Client: How does an antibody grip a surface where prolines, alanines and valines, with little to hydrogen-bond to but backbone, lie beside charged side chains? That is the problem at this site on a cupin domain from Actinomycetes.

Target: MVSFLGRRSVGAVVVPPAEALDYRPAEWAGALVVVEHGTLEVECANGVGARFEAGAVLTFANVRPRRLLNPGAVPLVLSMVRPTPHRR

Starting Fv: VH: EVKLLESGGGLVQPGGSQKLSCAASGFTVSDHTMSWVRQAPGKGLEWIGEITFASGTTNYTPSLKDKFIISRDNAKNTLYLQMSKVRSEDTALYYCARFSSRGFEYWGQGTTLTVSS VL: DIVMTQAAFSNPVTLGTSASISCRSSKSIEDYLGYTALYWYLQKPGQSPQLLIYQLSKLGSGVPDRFSSSGSGTDFTLRISRVEAEDVGVYYCAQGNDPPYTFGGGTKLEIK

Consultant: It has to combine close nonpolar packing with well-placed polar groups. All structures and effects here come from computer prediction, not measurement. HC and LC mark the binder's heavy and light chains, each numbered sequentially.

Client: HC S100, in CDR-H3, only grazes target A18. How does HC S100L affect affinity?

Consultant: Predicted affinity falls sharply, and no reliable binding arrangement emerges. Leucine may be too bulky here, or may disturb the loop.

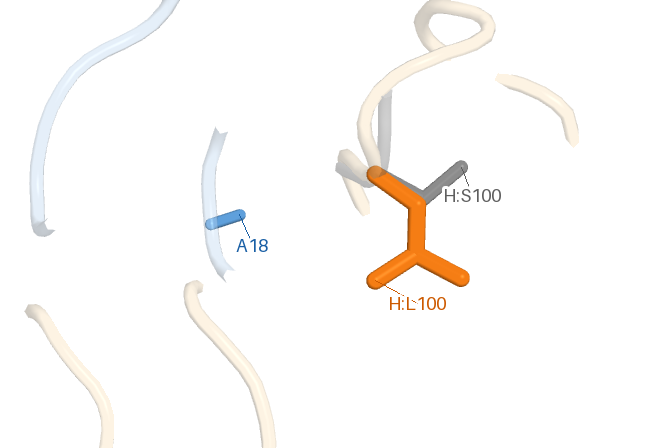
HC S100L near target A18, overlaid on the earlier pose, with the old side chain gray, the new one orange and target residues blue. In every panel, a dashed line is a polar contact in that particular model; only those that persist from model to model count as bonds in the text.

Client: HC T57 hydrogen-bonds to and packs against target R51, HC S101 rests on target P17, and LC Y32 on target H37. Could HC T57D, HC S101W and LC Y32S give a tighter hold?

Consultant: No, the predicted hold is far looser, with no dependable pose. Aspartate might suit an arginine, but burying tryptophan or losing the tyrosine ring could outweigh that. Their effects cannot be separated.

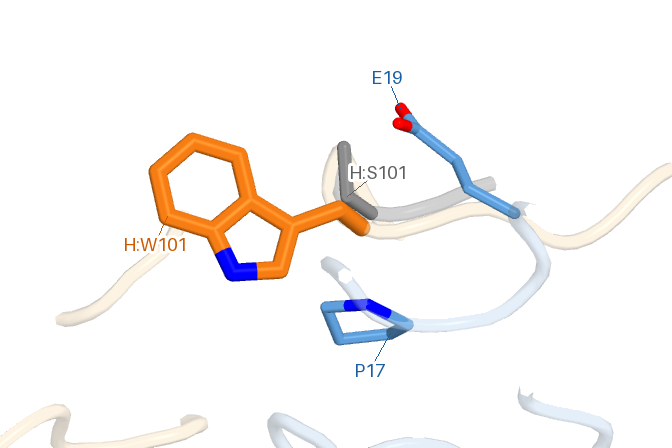
HC S101W overlaid on the earlier pose, with target P17 and E19.

Client: HC F99 lies against target A18 and A73. What follows from HC F99P with LC Y32G, which replaces the ring on target H37?

Consultant: Modelled binding is greatly reduced, and the antibody has no convincing placement. Two aromatic contacts go at once, and proline and glycine may also reshape their loops.

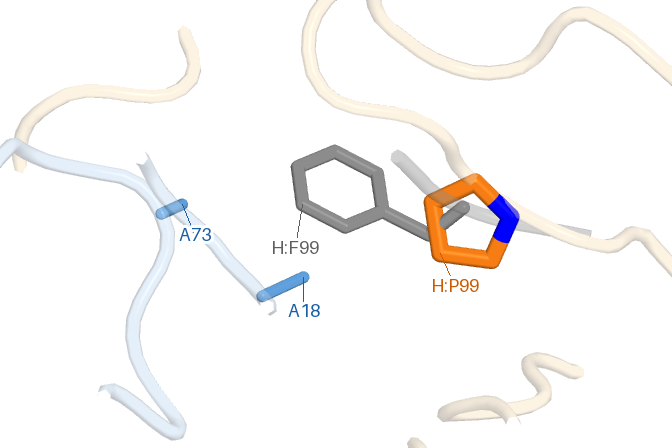
HC F99P overlaid on the earlier pose, with target A18 and A73.

Client: HC T33 brushes target A18, and LC Y35 packs against target P75. Evaluate HC T33I with LC Y35F.

Consultant: Predicted affinity increases, making this the best design so far. HC I33 packs against target A18 and P71, LC F35 against V74 and P75, and LC L33 shifts from target V77 to H37. Both mutations remove a hydroxyl, which plausibly suits these nonpolar partners, though neither alone can take the credit.

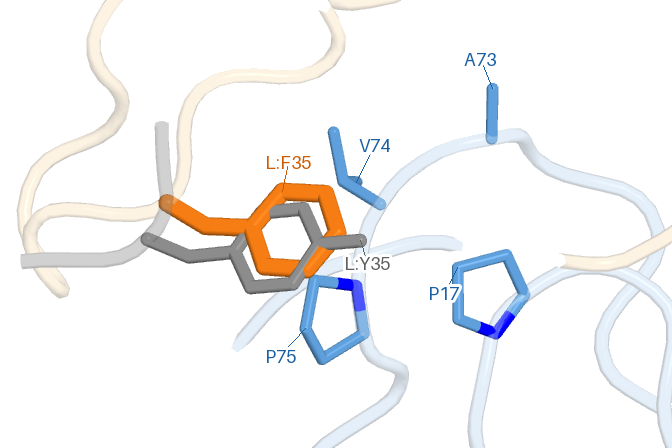
LC Y35F with target P17, A73, V74 and P75.

Client: With LC L33 now against target H37, could LC L33I tighten the hold?

Consultant: Yes, the computed hold is tighter, and the mutation stays. Isoleucine touches the same histidine, so the contacts offer no clear explanation.

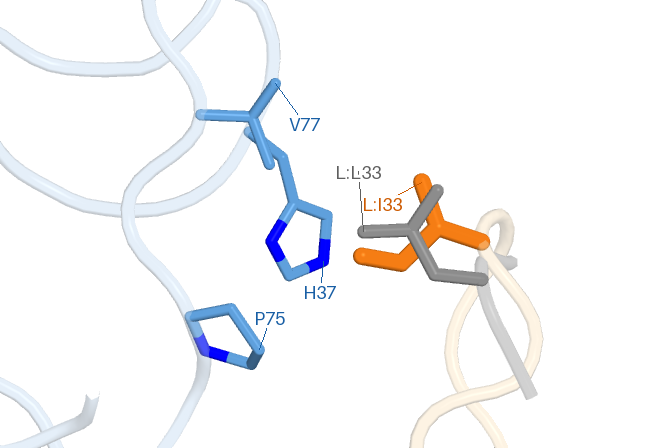
LC L33I with target H37, P75 and V77.

Client: HC S30, in CDR-H1, has no consistent contact with the target. What does HC S30T do to binding?

Consultant: Predicted binding is enhanced, so this is kept too. Threonine only skims target R67, while LC I33 gains target P75 and HC F99 loses A18. The benefit may be indirect.

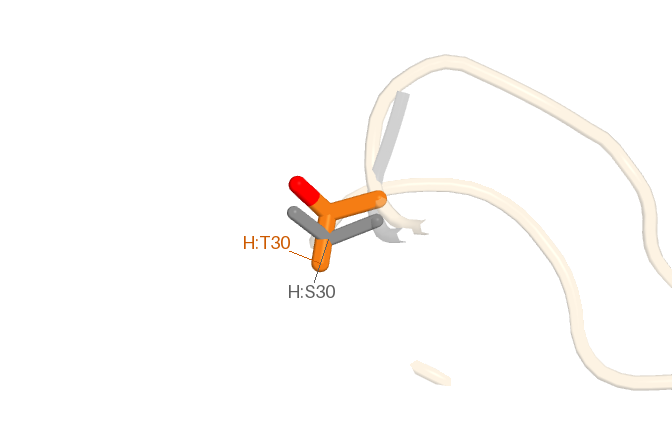
HC S30T, with no target residue close enough to draw.

Client: HC A54 grazes target E43 and G47, LC D31 hydrogen-bonds to and packs against target H37, and LC P99 makes no steady contact. Assess HC A54K, LC D31M and LC P99K together.

Consultant: Expected affinity increases, and all three join the best design so far. HC K54 packs against target E43, a suitable neighbour for a positive charge. LC K99 bonds to the backbone of target P71, despite sitting near the like-charged R51. LC M31 has no steady partner, but LC E30 takes over target H37, and LC Y32 gains P75. The new contacts seem to outweigh the losses, which include a salt bridge from HC D31 to target R67.

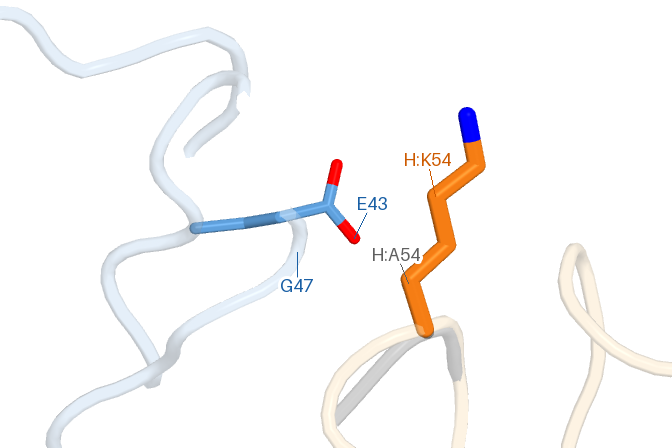
HC A54K with target E43 and G47.

Client: LC F35 now covers target P16, P17 and P75, while LC G96 lightly touches target A73 and V74. Could LC F35Y with LC G96Q strengthen the grip?

Consultant: No, the predicted grip is much looser. Tyrosine bonds to the backbone of target A73 but loses P16, glutamine adds no contact, and HC S101 loses its backbone bond to target P17. Either the hydroxyl or the glutamine may displace the loops.

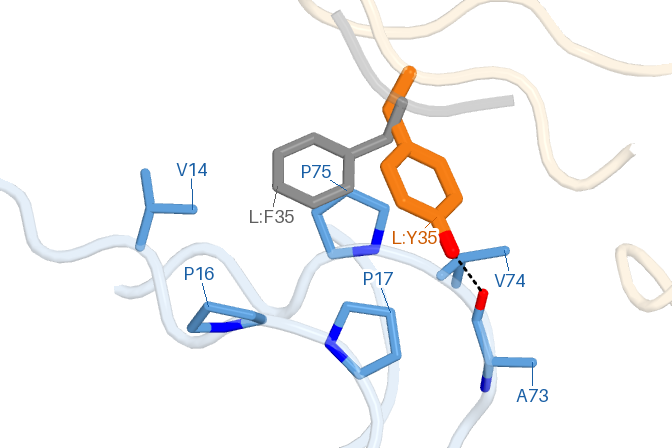
LC F35Y with target V14, P16, P17, A73, V74 and P75.

Client: Besides that backbone bond to target P17, HC S101 hydrogen-bonds to and packs against target E19. Summarise the consequence of HC S101G.

Consultant: Modelled binding is reduced. Glycine only brushes target P17 and A18, and LC E30 lets go of target H37. The serine probably anchors the loop, with its hydroxyl serving the glutamate.

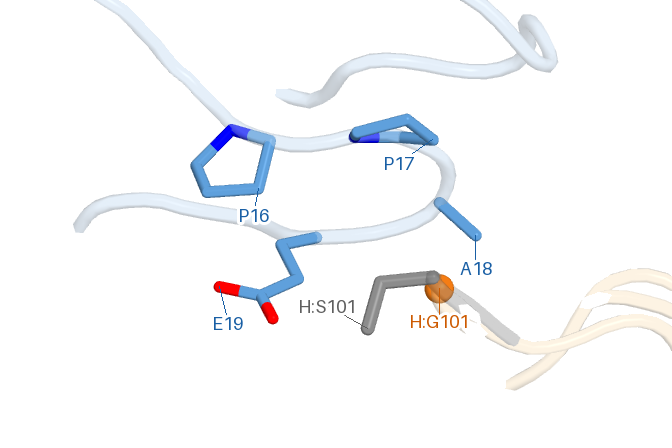
HC S101G with target P16, P17, A18 and E19.

Client: LC F35 sits on the three target prolines, LC N97 skims target V74, and LC Y101 packs against target A73. How do LC F35M, LC N97L and LC Y101F affect affinity?

Consultant: Predicted affinity drops steeply, leaving no trustworthy pose. Losing the ring against the prolines is one possible cause, but the other mutations may contribute.

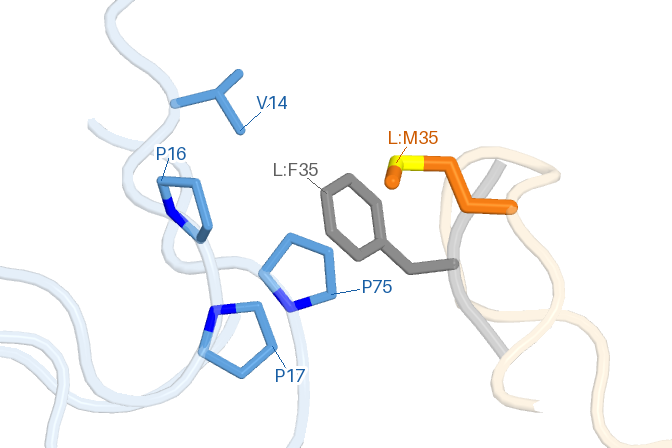
LC F35M overlaid on the earlier pose, with target V14, P16, P17 and P75.

Client: HC F53, in CDR-H2, spans target A18, L69, N70 and P71. Could HC F53M hold more tightly?

Consultant: No, the computed hold is far weaker. Methionine keeps only L69, and nearby hydrogen bonds, from HC T52 to target R51 and HC S55 to target G47, disappear. A broad, rigid ring apparently seats this loop better than a flexible chain.

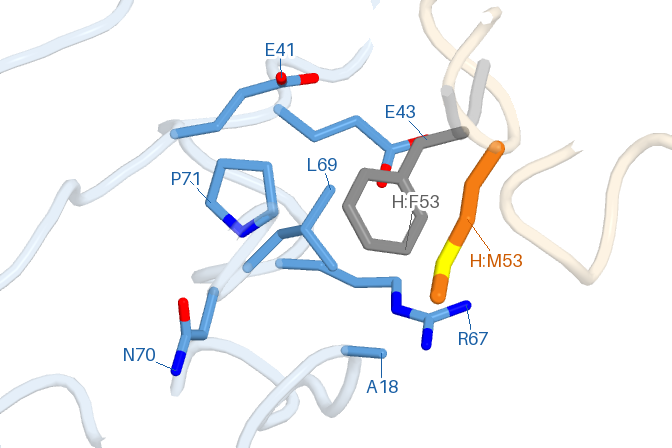
HC F53M with target A18, E41, E43, R67, L69, N70 and P71.

Client: What about LC F35L alone, replacing the ring on target P16, P17 and P75?

Consultant: Predicted binding is greatly reduced, with no reliable arrangement. Being hydrophobic is evidently not enough. Prolines pack well against aromatic faces, which leucine and methionine both lack.

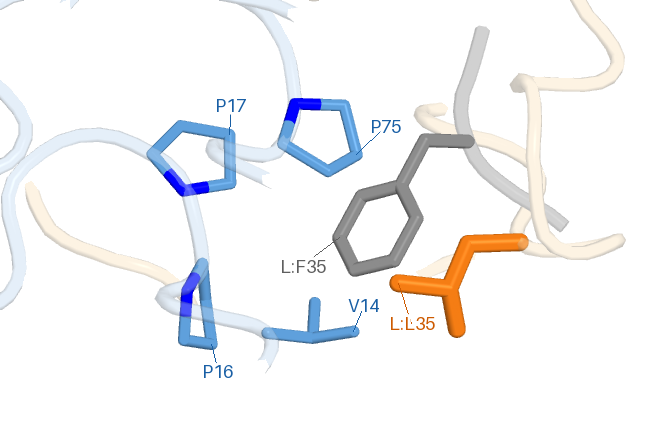
LC F35L overlaid on the earlier pose, with target V14, P16, P17 and P75.

Client: HC F99 and LC A37 both touch target A73, and LC Y32 lies along target H37, P75 and V77. Evaluate HC F99N, LC Y32L and LC A37F.

Consultant: Expected affinity decreases sharply, and no credible pose remains. Two rings are removed and another enters where only alanine sat, so lost packing or crowding could be responsible.

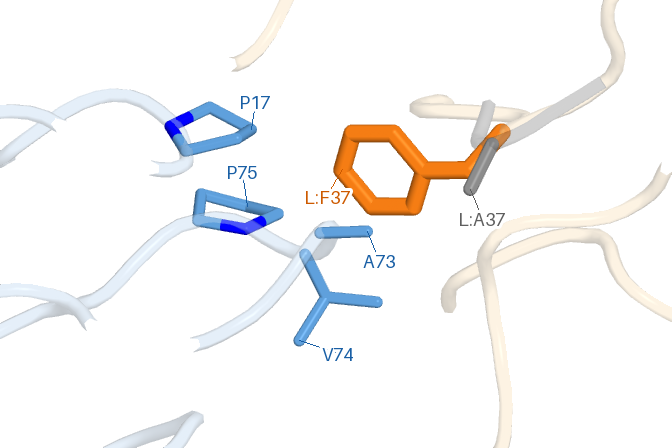
LC A37F overlaid on the earlier pose, with target P17, A73, V74 and P75.

Client: LC N97 makes only glancing contact with target V74. Could LC N97L by itself tighten the hold?

Consultant: No, the modelled hold is looser. Leucine still only skims V74. LC M31 and LC F35 gain that valine, but LC E30 loses target H37 and LC Y32 loses P75, suggesting an unhelpful shift in CDR-L1.

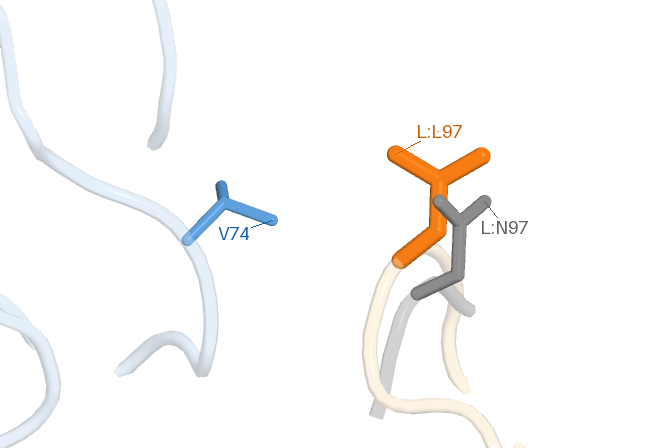
LC N97L with target V74.

Client: HC S55 hydrogen-bonds to target E41 and, through its backbone, to G47. HC S101 engages target P17 and E19. What follows from HC S55A with HC S101T?

Consultant: Predicted binding is reduced. Alanine keeps the G47 bond but loses E41. Threonine still bonds to P17 and E19 but no longer packs against the latter, and LC E30 again releases target H37. The missing hydroxyl or the added methyl could be the cause.

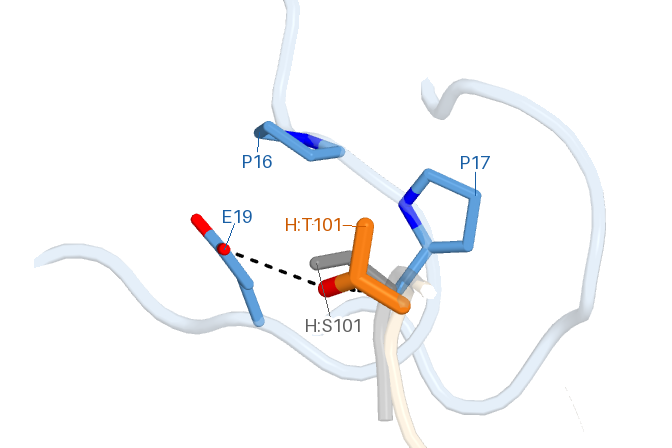
HC S101T with target P16, P17 and E19.

Client: Which design is best overall?

Consultant: The one carrying HC S30T, T33I and A54K with LC D31M, L33I, Y35F and P99K. It is predicted to bind far better than the start, with a confidently modelled interface.

Its sequence: VH: EVKLLESGGGLVQPGGSQKLSCAASGFTVTDHIMSWVRQAPGKGLEWIGEITFKSGTTNYTPSLKDKFIISRDNAKNTLYLQMSKVRSEDTALYYCARFSSRGFEYWGQGTTLTVSS VL: DIVMTQAAFSNPVTLGTSASISCRSSKSIEMYIGFTALYWYLQKPGQSPQLLIYQLSKLGSGVPDRFSSSGSGTDFTLRISRVEAEDVGVYYCAQGNDKPYTFGGGTKLEIK

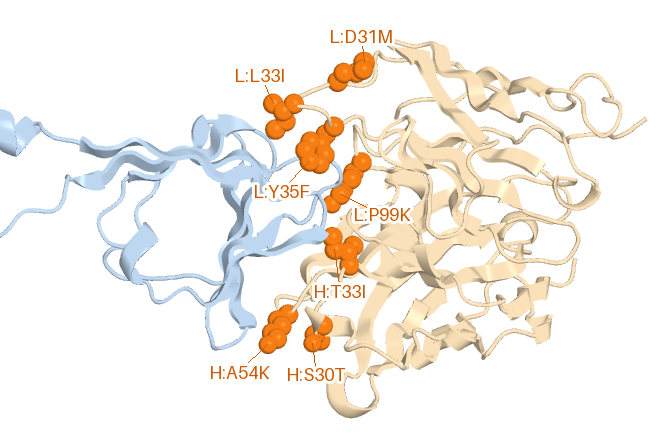
The final complex, with the target pale blue, the binder pale orange and side chains that differ from the start as orange spheres.

Client: So what does this target want from a binder?

Consultant: The predictions favor aromatic rings on its proline-rich patches, most clearly LC F35 on target P16, P17 and P75, and HC F53 on target A18 and L69 to P71. Isoleucines at HC 33 and LC 33 add nonpolar packing. LC Y32 and HC F99 also look worth keeping, although neither is changed in isolation.

Among polar contacts, they favor small hydroxyl side chains, with HC S101 at target E19, HC S55 at E41 and HC T52 at R51. The best design also places LC E30 at target H37, HC K54 beside E43 and LC K99 at the P71 backbone.

They argue against swapping the rings at LC 35 or HC 53 for aliphatic chains, trimming HC S101 to glycine, or putting leucine at HC 100 or LC 97, where a light touch on the target does not appear to mean a pocket to fill.